User: What surface does this antibody Fv cover on its target, a polymerase beta nucleotidyltransferase domain-containing protein from Actinomycetes?

Target: MYRPLSELMSVSFGPVPVLTDALAGLEGVERAYIYGSWAARYNGEPGLPPADVDVLVVGAPDADAIFDLAEEASRRLRREVNVHRVSAAAWEARTDDPFLTSVRGRPLVRLNLDLEAQ

Starting Fv: VH: QVHLVQSGAEVKKPGASVKVSCKASGYTFRRYNIHWVRQAPGQRLEWMGWIYMVFGIPRYSQKFQDRVTITRDTSASTAYMELSSLRSEDTAVYYCALTRNGRHRNGLDIWGQGTMVTVSS VL: DIVMTQSPDSLAVSLGERATINCKSSQNLYDSDFGKSYLAWYQQKPGQPPKLLFYWTSNKASGVPDRFSGSGSGTDFTLTISSLQAEDVAVYYCHQDLSSPYTFGGGTKVEIK

Backbone model:
């Protein structure tokens, strides 16, 4: 199953600018990605429309700020934003963590946090 | 280049409120979050709270949770700290501050000049 | 709250001599995910805002003279001025960035002997 191009384009543009802006404005975020079904649809894999947006944050930002980001981004995007934080060490380590293995093995959309610094 | 300029000194009576402003220039206002720190005469610096600038969401030290309100006005490039129910022990210099390098937590490297608030009967 | 304890409260040092300031935290400030301890040092002169000297224990902020160094880990930290200059007369504060509320030490006043 696949979605019409217009729906894919709508999904592709909503979360990326909102999350990029929020994460670029937060200290301690080294890298960030969208993963899960939203990222799969964004990269052309067919499937149902994603109900939520899964975000991986690599770094050590303030935990309260990450909670506020998830809540407010959900409100703006009118869909649930789930944020999972991992350390840079855990992300780079070659471990058997089933979650990180699954995330790495599927499409990712890297958020370009450096564009906001220009 | 990056500057934080605060409002002037204030004298207040116990029970009143004070609102200190912190005007930013030399950078994109929503790029960096603003912290508020106070210092009573002869005392240590005391962190009060901060505001997540992109969303305008503040977080407070539990000590001040019931009396402090931190806000921003993006169109004026200005952050505000309001402290209510003032007591004599709230007499202090109030600072706003930020960290320029947002990829890591690098300490507070840009500070406003400070605002003296005196609470006396 | 993480309690930050500085010693000594004041310190008198002859020009050109070494000044050593200690800071202890009530909790380990080392973040194994980041690989650094979230400890900063500030210098404050009368009537001025604090000036950042070090972050992550030993990372020197821009414009800080080479005579300053920061060291330590875990719960024990040291700020050293290898050769005290007249302009180094100030109060020095340590500060933890690990968890809210982000607390400061009580300060160490450095004076010329």
């Amino acid at each position: 199953m696949y979605r019409p191009l217009s729906e894919l384009m709508s999904v592709s543009f909503g979360p990326v600018p909102v999350l990029t802006d929020a994460l670029a404005g937060l200290e301690g975020v080294e890298r960030a990605y969208i993963y899960g079904s939203w990222a799969a649809r964004y990269n052309g894999e067919p499937g149902l429309p994603p109900a939520d947006v899964d975000v991986l944050v690599v770094g050590a930002p303030d935990a309260d700020a990450i909670f506020d980001l998830a809540e407010e981004a959900s409100r703006r995007l009118r869909r649930e934003v789930n944020v999972h934080r991992v350390s840079a060490a855990a992300w780079e380590a070659r471990t058997d963590d089933p979650f990180l293995t699954s995330v790495r093995g599927r499409p990712l959309v890297r958020l370009n946090l450096d564009l906001e610094a220009q | 280049q990056v500057h934080l300029v605060q409002s002037g000194a204030e004298v207040k009576k116990p029970g009143a409120s004070v609102k200190v402003s912190c005007k930013a220039s030399g950078y994109t206002f929503r790029r960096y979050n603003i912290h508020w720190v106070r210092q009573a005469p002869g005392q240590r610096l005391e962190w009060m709270g901060w505001i997540y600038m992109v969303f305008g969401i503040p977080r407070y030290s539990q000590k001040f949770q019931d009396r402090v309100t931190i806000t921003r006005d993006t169109s004026a490039s200005t952050a505000y700290m309001e402290l209510s129910s003032l007591r004599s022990e709230d007499t202090a210099v109030y600072y706003c501050a930020l960290t320029r390098n947002g990829r890591h937590r690098n300490g507070l490297d840009i500070w406003g000049q400070g605002t003296m608030v005196t609470v006396s009967s | 709250d993480i309690v930050m304890t500085q010693s000594p409260d004041s310190l008198a040092v002859s020009l050109g001599e070494r000044a050593t300031i200690n800071c202890k935290s009530s909790q380990n400030l080392y973040d194994s995910d980041f690989g650094k301890s979230y400890l900063a040092w500030y210098q404050q002169k009368p009537g001025q805002p604090p000036k950042l000297l070090f972050y992550w224990t030993s990372n020197k902020a821009s414009g800080v003279p080479d005579r300053f160094s920061g060291s330590g880990s875990g719960t024990d930290f040291t700020l050293t001025i290898s050769s005290l200059q007249a302009e180094d007369v100030a109060v020095y504060y340590c500060h933890q960035d690990l968890s809210s509320p982000y607390t400061f030490g009580g300060g160490t006043k450095v004076e010329i002997k």

Advisor: It covers a largely acidic patch of helices and loops, mainly Asp21–Glu30 and Asp62–Arg76. All structures and effects on binding here are computed, not measured. Binder residues are marked VH or VL, the others are the target's, and numbering is sequential along each chain.

User: VH Asn33 hydrogen-bonds to Glu27 and the Gly25 backbone. Is VH Asn33→Thr favourable?

Advisor: No, it is predicted unfavourable. Threonine only grazes Gly25, and the pose shifts. It is probably too short to make asparagine's bonds.

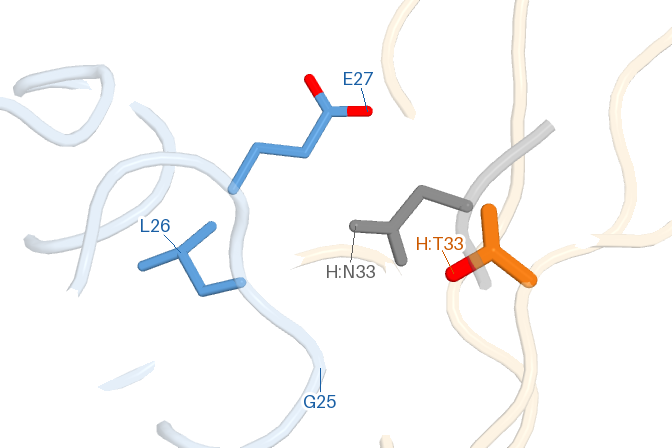
VH Asn33→Thr, old side chain gray and new orange, with target Gly25, Leu26 and Glu27 in blue. These views use one predicted model apiece and draw its polar contacts as dashes; only those that persist from model to model count as bonds in the text.

User: VH Tyr52 bonds to the Ala22 backbone and lies against Leu26, Ala65 and Leu69; VH Phe55 covers Ala22, Leu69, Glu72 and Arg76. Would VH Asn33→Ile, Tyr52→Leu and Phe55→Leu raise or lower binding?

Advisor: Lower it sharply, by prediction. No reliable pose emerges, perhaps because two rings and several hydrogen bonds go at once.

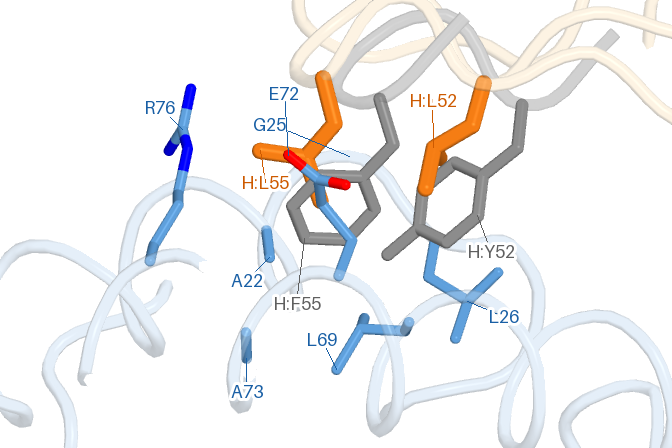
VH Phe55→Leu and Tyr52→Leu near Ala22, Leu26 and Leu69.

User: VH Arg59 pairs with Asp64 and Asp68; VH Arg103 pairs with Asp114 and bonds to the Gly28 and Glu30 backbones. Do VH Asn33→Arg, Arg59→Lys and Arg103→Asn make a better binder?

Advisor: No, predicted far worse, without a trustworthy pose. Crowding at VH 33 and a lost salt bridge could both contribute.

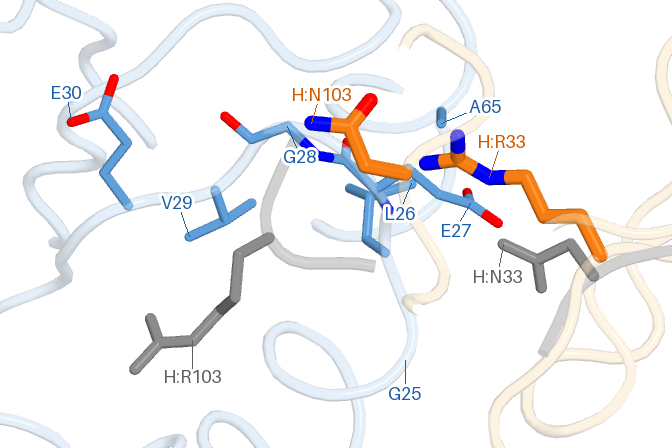
VH Arg103→Asn and Asn33→Arg, overlaid on the parent pose near Gly25–Glu30.

User: VL Asp31 brushes Ala60. Is VL Asp31→Glu favourable alongside VH Asn33→Asp and Arg59→Pro?

Advisor: No, predicted strongly unfavourable, and the placement is uncertain. Adding negative charge and removing positive charge probably suits this acidic surface poorly.

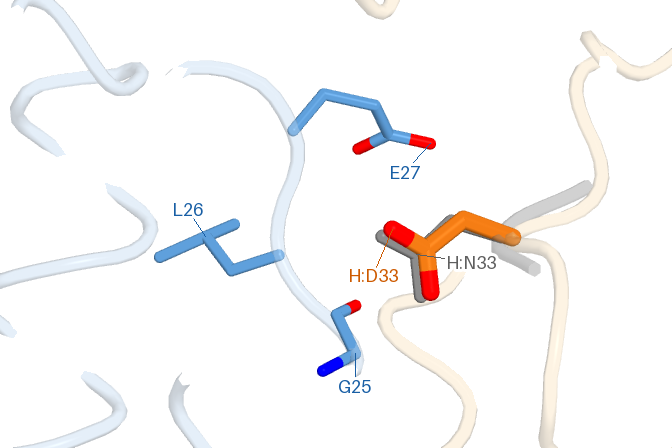
VH Asn33→Asp, overlaid on the parent pose near Gly25–Glu27.

User: VH Gly102 shares a backbone hydrogen bond with Gly28. Which way would VH Phe55→Gly, Gly102→Tyr and Arg103→Lys move binding?

Advisor: Far down, the prediction says, with no dependable pose. Losing a ring or crowding the loop might be responsible, but neither is isolated.

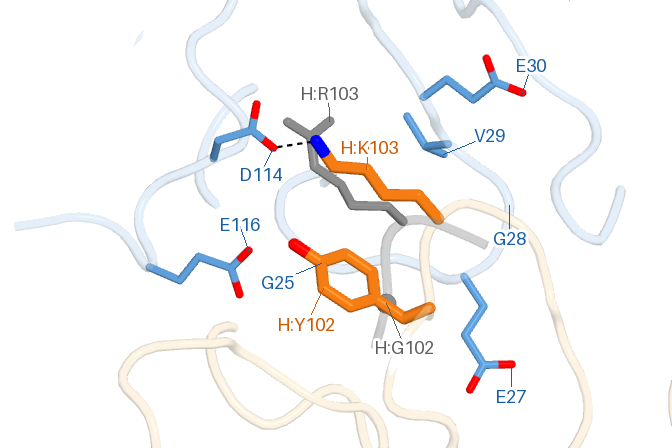
VH Arg103→Lys and Gly102→Tyr near Gly28, Glu30 and Asp114.

User: VH Trp50 rests on Asp62 and Ala65, and VH His104 on Glu30. Is the variant with VH Asn33→Ala, Trp50→Tyr and His104→Tyr better?

Advisor: No, predicted worse. VH Tyr104 still meets Glu30, but VH Ala33 loses both hydrogen bonds and VH Tyr50 only skims Ala65. Gains elsewhere, including a bond from VH His35 to Glu27, apparently cannot compensate.

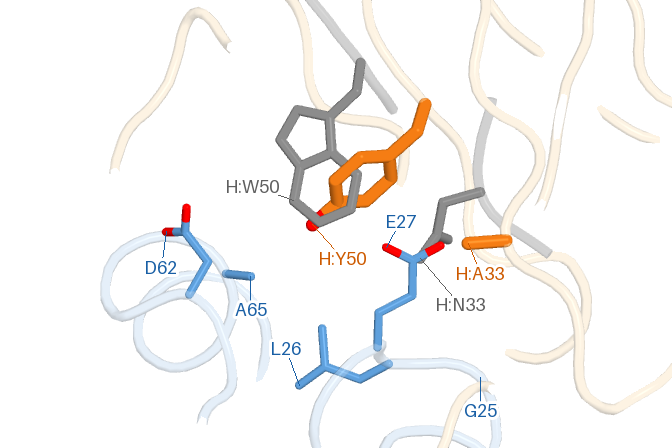
VH Asn33→Ala and Trp50→Tyr near Gly25, Glu27, Asp62 and Ala65.

User: VH Ile57 touches Asp68 and Glu72, and VL Asp33 pairs with Arg85. Are VH Tyr52→Lys, VH Ile57→Gly and VL Asp33→His favourable?

Advisor: No, predicted highly unfavourable, with no settled pose. One possible cost is putting a charge into the hydrophobic site of VH Tyr52.

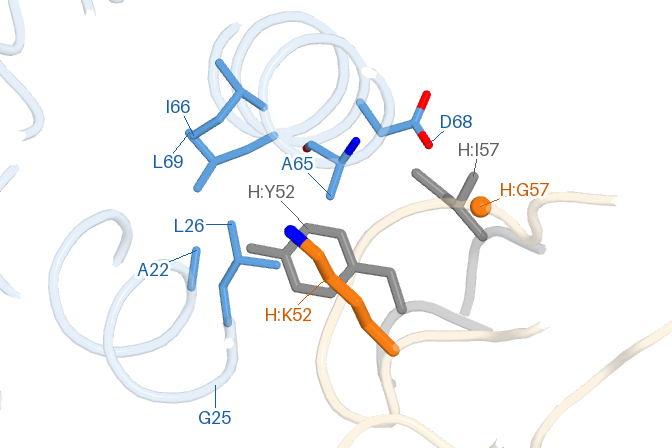
VH Tyr52→Lys and Ile57→Gly, overlaid on the parent pose near Leu26, Asp68 and Leu69.

User: Would VH Arg103→Lys alone, at the contact with Gly28, Glu30 and Asp114, raise or lower binding?

Advisor: It is expected to raise it, and joins the parent sequence. Lysine keeps the Asp114 salt bridge but loses both bonds to the target backbone, so the contacts do not explain the gain.

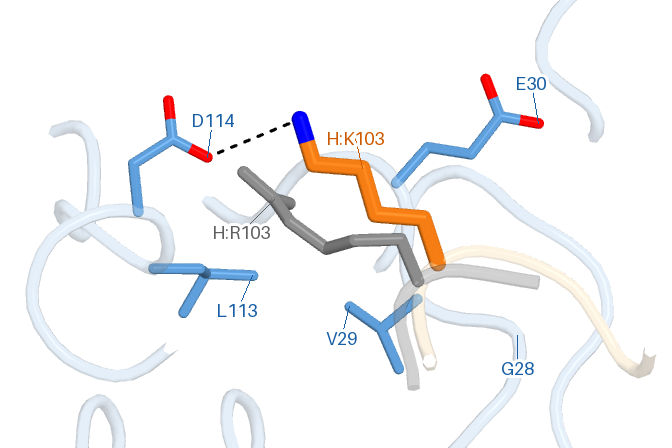
VH Arg103→Lys near Gly28, Glu30 and Asp114.

User: VH Arg100 has no stable target contact. Does VH Arg100→Tyr, with VH Phe55→Leu and His104→Ile at those two packing positions, give a better binder?

Advisor: No, predicted far worse, and the pose is unresolved. Losing the VH Phe55 ring is again a suspect, though not isolated.

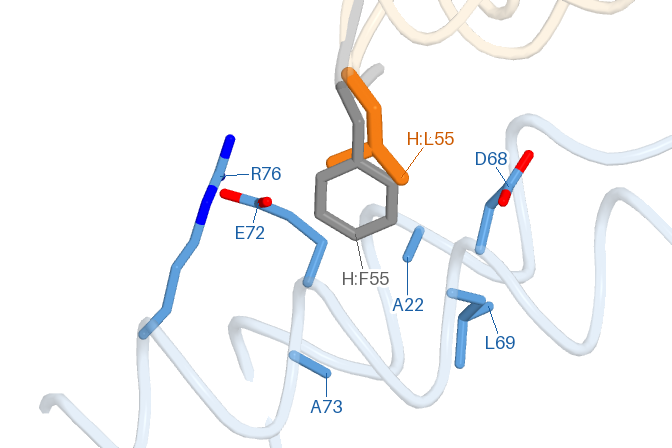
VH Phe55→Leu, overlaid on the parent pose near Ala22, Leu69, Glu72 and Arg76.

User: VH Thr99 grazes Glu27, while VH Asn106 makes no lasting contact. Are VH Thr99→Val, Arg100→Tyr and Asn106→Phe favourable?

Advisor: Yes, predicted favourable, and all three enter the parent sequence. VH Val99 grazes Glu27, VH Phe106 brushes Ala60, and VH Tyr100 holds no contact. Backbone bonds form from VH Asn33 to Glu27 and VH Lys103 to Gly28, while VH His104 leaves Glu30. The benefit may be indirect, through loop shape.

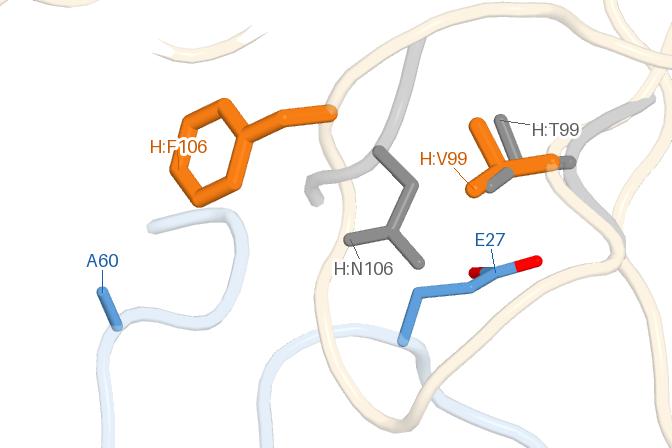
VH Thr99→Val and Asn106→Phe near Glu27 and Ala60.

User: VH Tyr52 still engages Ala22, Leu26, Ala65 and Leu69. Would VH Tyr52→Leu alone raise or lower binding?

Advisor: Predicted binding falls steeply, leaving no credible pose. Hydrophobicity alone seems insufficient: leucine lacks the ring's reach and the hydroxyl for bonding to Ala22.

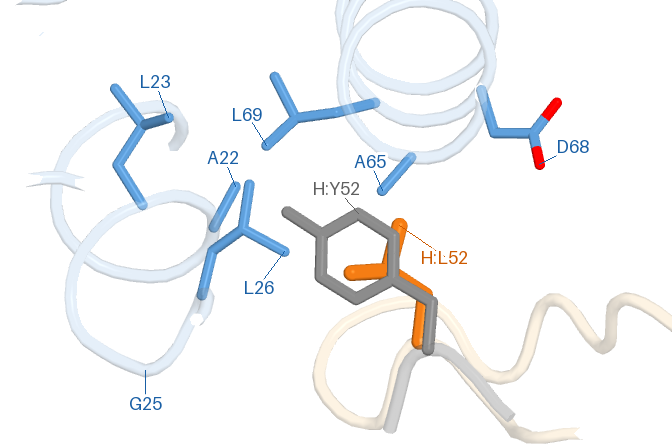
VH Tyr52→Leu near Ala22, Leu26, Ala65 and Leu69.

User: VH Lys103 holds Gly28 and Asp114, and VH His104 skims Glu27 and Gly28. VH Arg105 lies against Glu27, Pro61 and Asp62 and bonds to the Ala60 backbone. Do VH Lys103→Arg, His104→Thr and Arg105→Ser improve the binder?

Advisor: No, predicted far worse. VH Arg103 keeps Asp114 and reaches Ala24, Val29 and Leu113, but the other two positions disengage. Losing the broad VH Arg105 contact is a plausible cause.

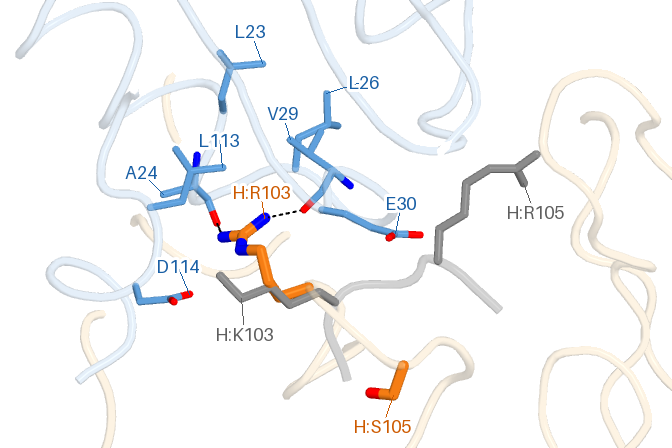
VH Lys103→Arg and Arg105→Ser with Ala24, Val29, Leu113 and Asp114.

User: VH Tyr32 brushes Glu27, VH Arg59 pairs with Asp64 and Asp68, and VL Asp33 bonds to Arg85 and Ser87. Are VH Tyr32→Arg, VH Arg59→Tyr and VL Asp33→Thr favourable?

Advisor: Yes, predicted favourable, and the parent sequence takes all three. VH Tyr59 lies across Asp64, Ala65 and Asp68, hydrogen-bonding to the last. VL Thr33 fits against Gly59, Ala60 and Ser87, while VH Arg32 only brushes Glu27. Added packing may outweigh the lost salt bridges, though no single substitution can be credited.

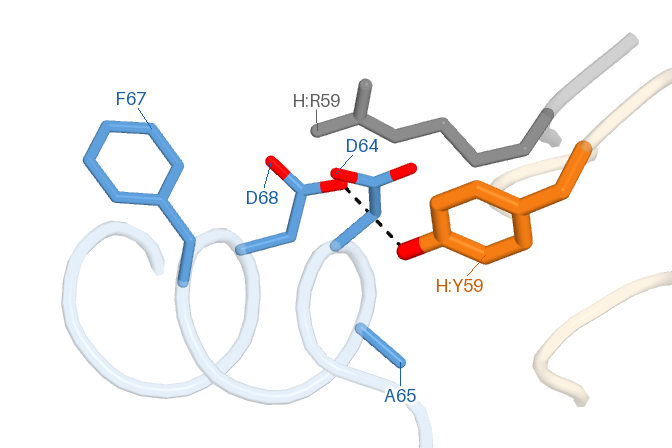
VH Arg59→Tyr near Asp64, Ala65 and Asp68.

User: VH Arg31 pairs with Asp21 and touches Ala24; VL Phe34 covers Glu30, Gly59 and Ala60. Would VH Arg31→Tyr, VH Phe55→Ser and VL Phe34→Ile raise or lower binding?

Advisor: A large drop is expected. VH Tyr31 bonds to Asp21 and touches Ala24 and Leu115, but VH Ser55 merely grazes Glu72 and VL Ile34 keeps only Ala60. VH Tyr52 also leaves Ala65 and Leu69, suggesting that the aromatic cluster loosens.

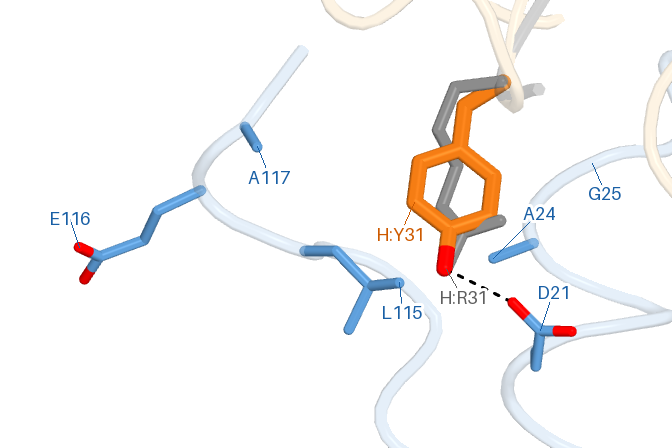
VH Arg31→Tyr near Asp21, Ala24 and Leu115.

User: Which design is best overall?

Advisor: The one carrying VH Tyr32→Arg, Arg59→Tyr, Thr99→Val, Arg100→Tyr, Arg103→Lys and Asn106→Phe, plus VL Asp33→Thr. It is predicted far better than the start, with a confidently modelled interface.

Final Fv: VH: QVHLVQSGAEVKKPGASVKVSCKASGYTFRRRNIHWVRQAPGQRLEWMGWIYMVFGIPYYSQKFQDRVTITRDTSASTAYMELSSLRSEDTAVYYCALVYNGKHRFGLDIWGQGTMVTVSS VL: DIVMTQSPDSLAVSLGERATINCKSSQNLYDSTFGKSYLAWYQQKPGQPPKLLFYWTSNKASGVPDRFSGSGSGTDFTLTISSLQAEDVAVYYCHQDLSSPYTFGGGTKVEIK

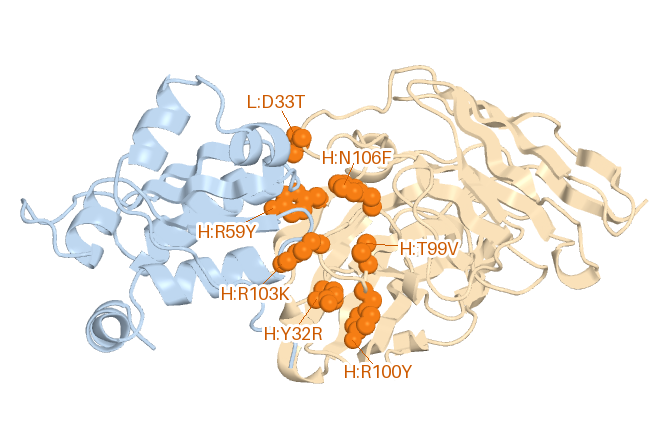
The final complex, target pale blue and binder pale orange, with substituted side chains as orange spheres.

User: What does this target want from a binder?

Advisor: The predictions favour aromatics at VH 50, 52, 55 and 59 against the helices, with the clearest evidence for VH Tyr52. They favour VH Asn33 for bonding to Gly25 and Glu27, and lysine over arginine at VH 103. Less directly, they support a long, basic VH Arg105, and VL Thr33 and Phe34 packed around Gly59 and Ala60.

They argue against replacing VH Asn33, shrinking the aromatics or shortening VH Arg105, although much of that evidence comes from rounds with several substitutions. Despite its acidity, this surface appears to reward close packing and hydrogen bonds as well as opposite charge.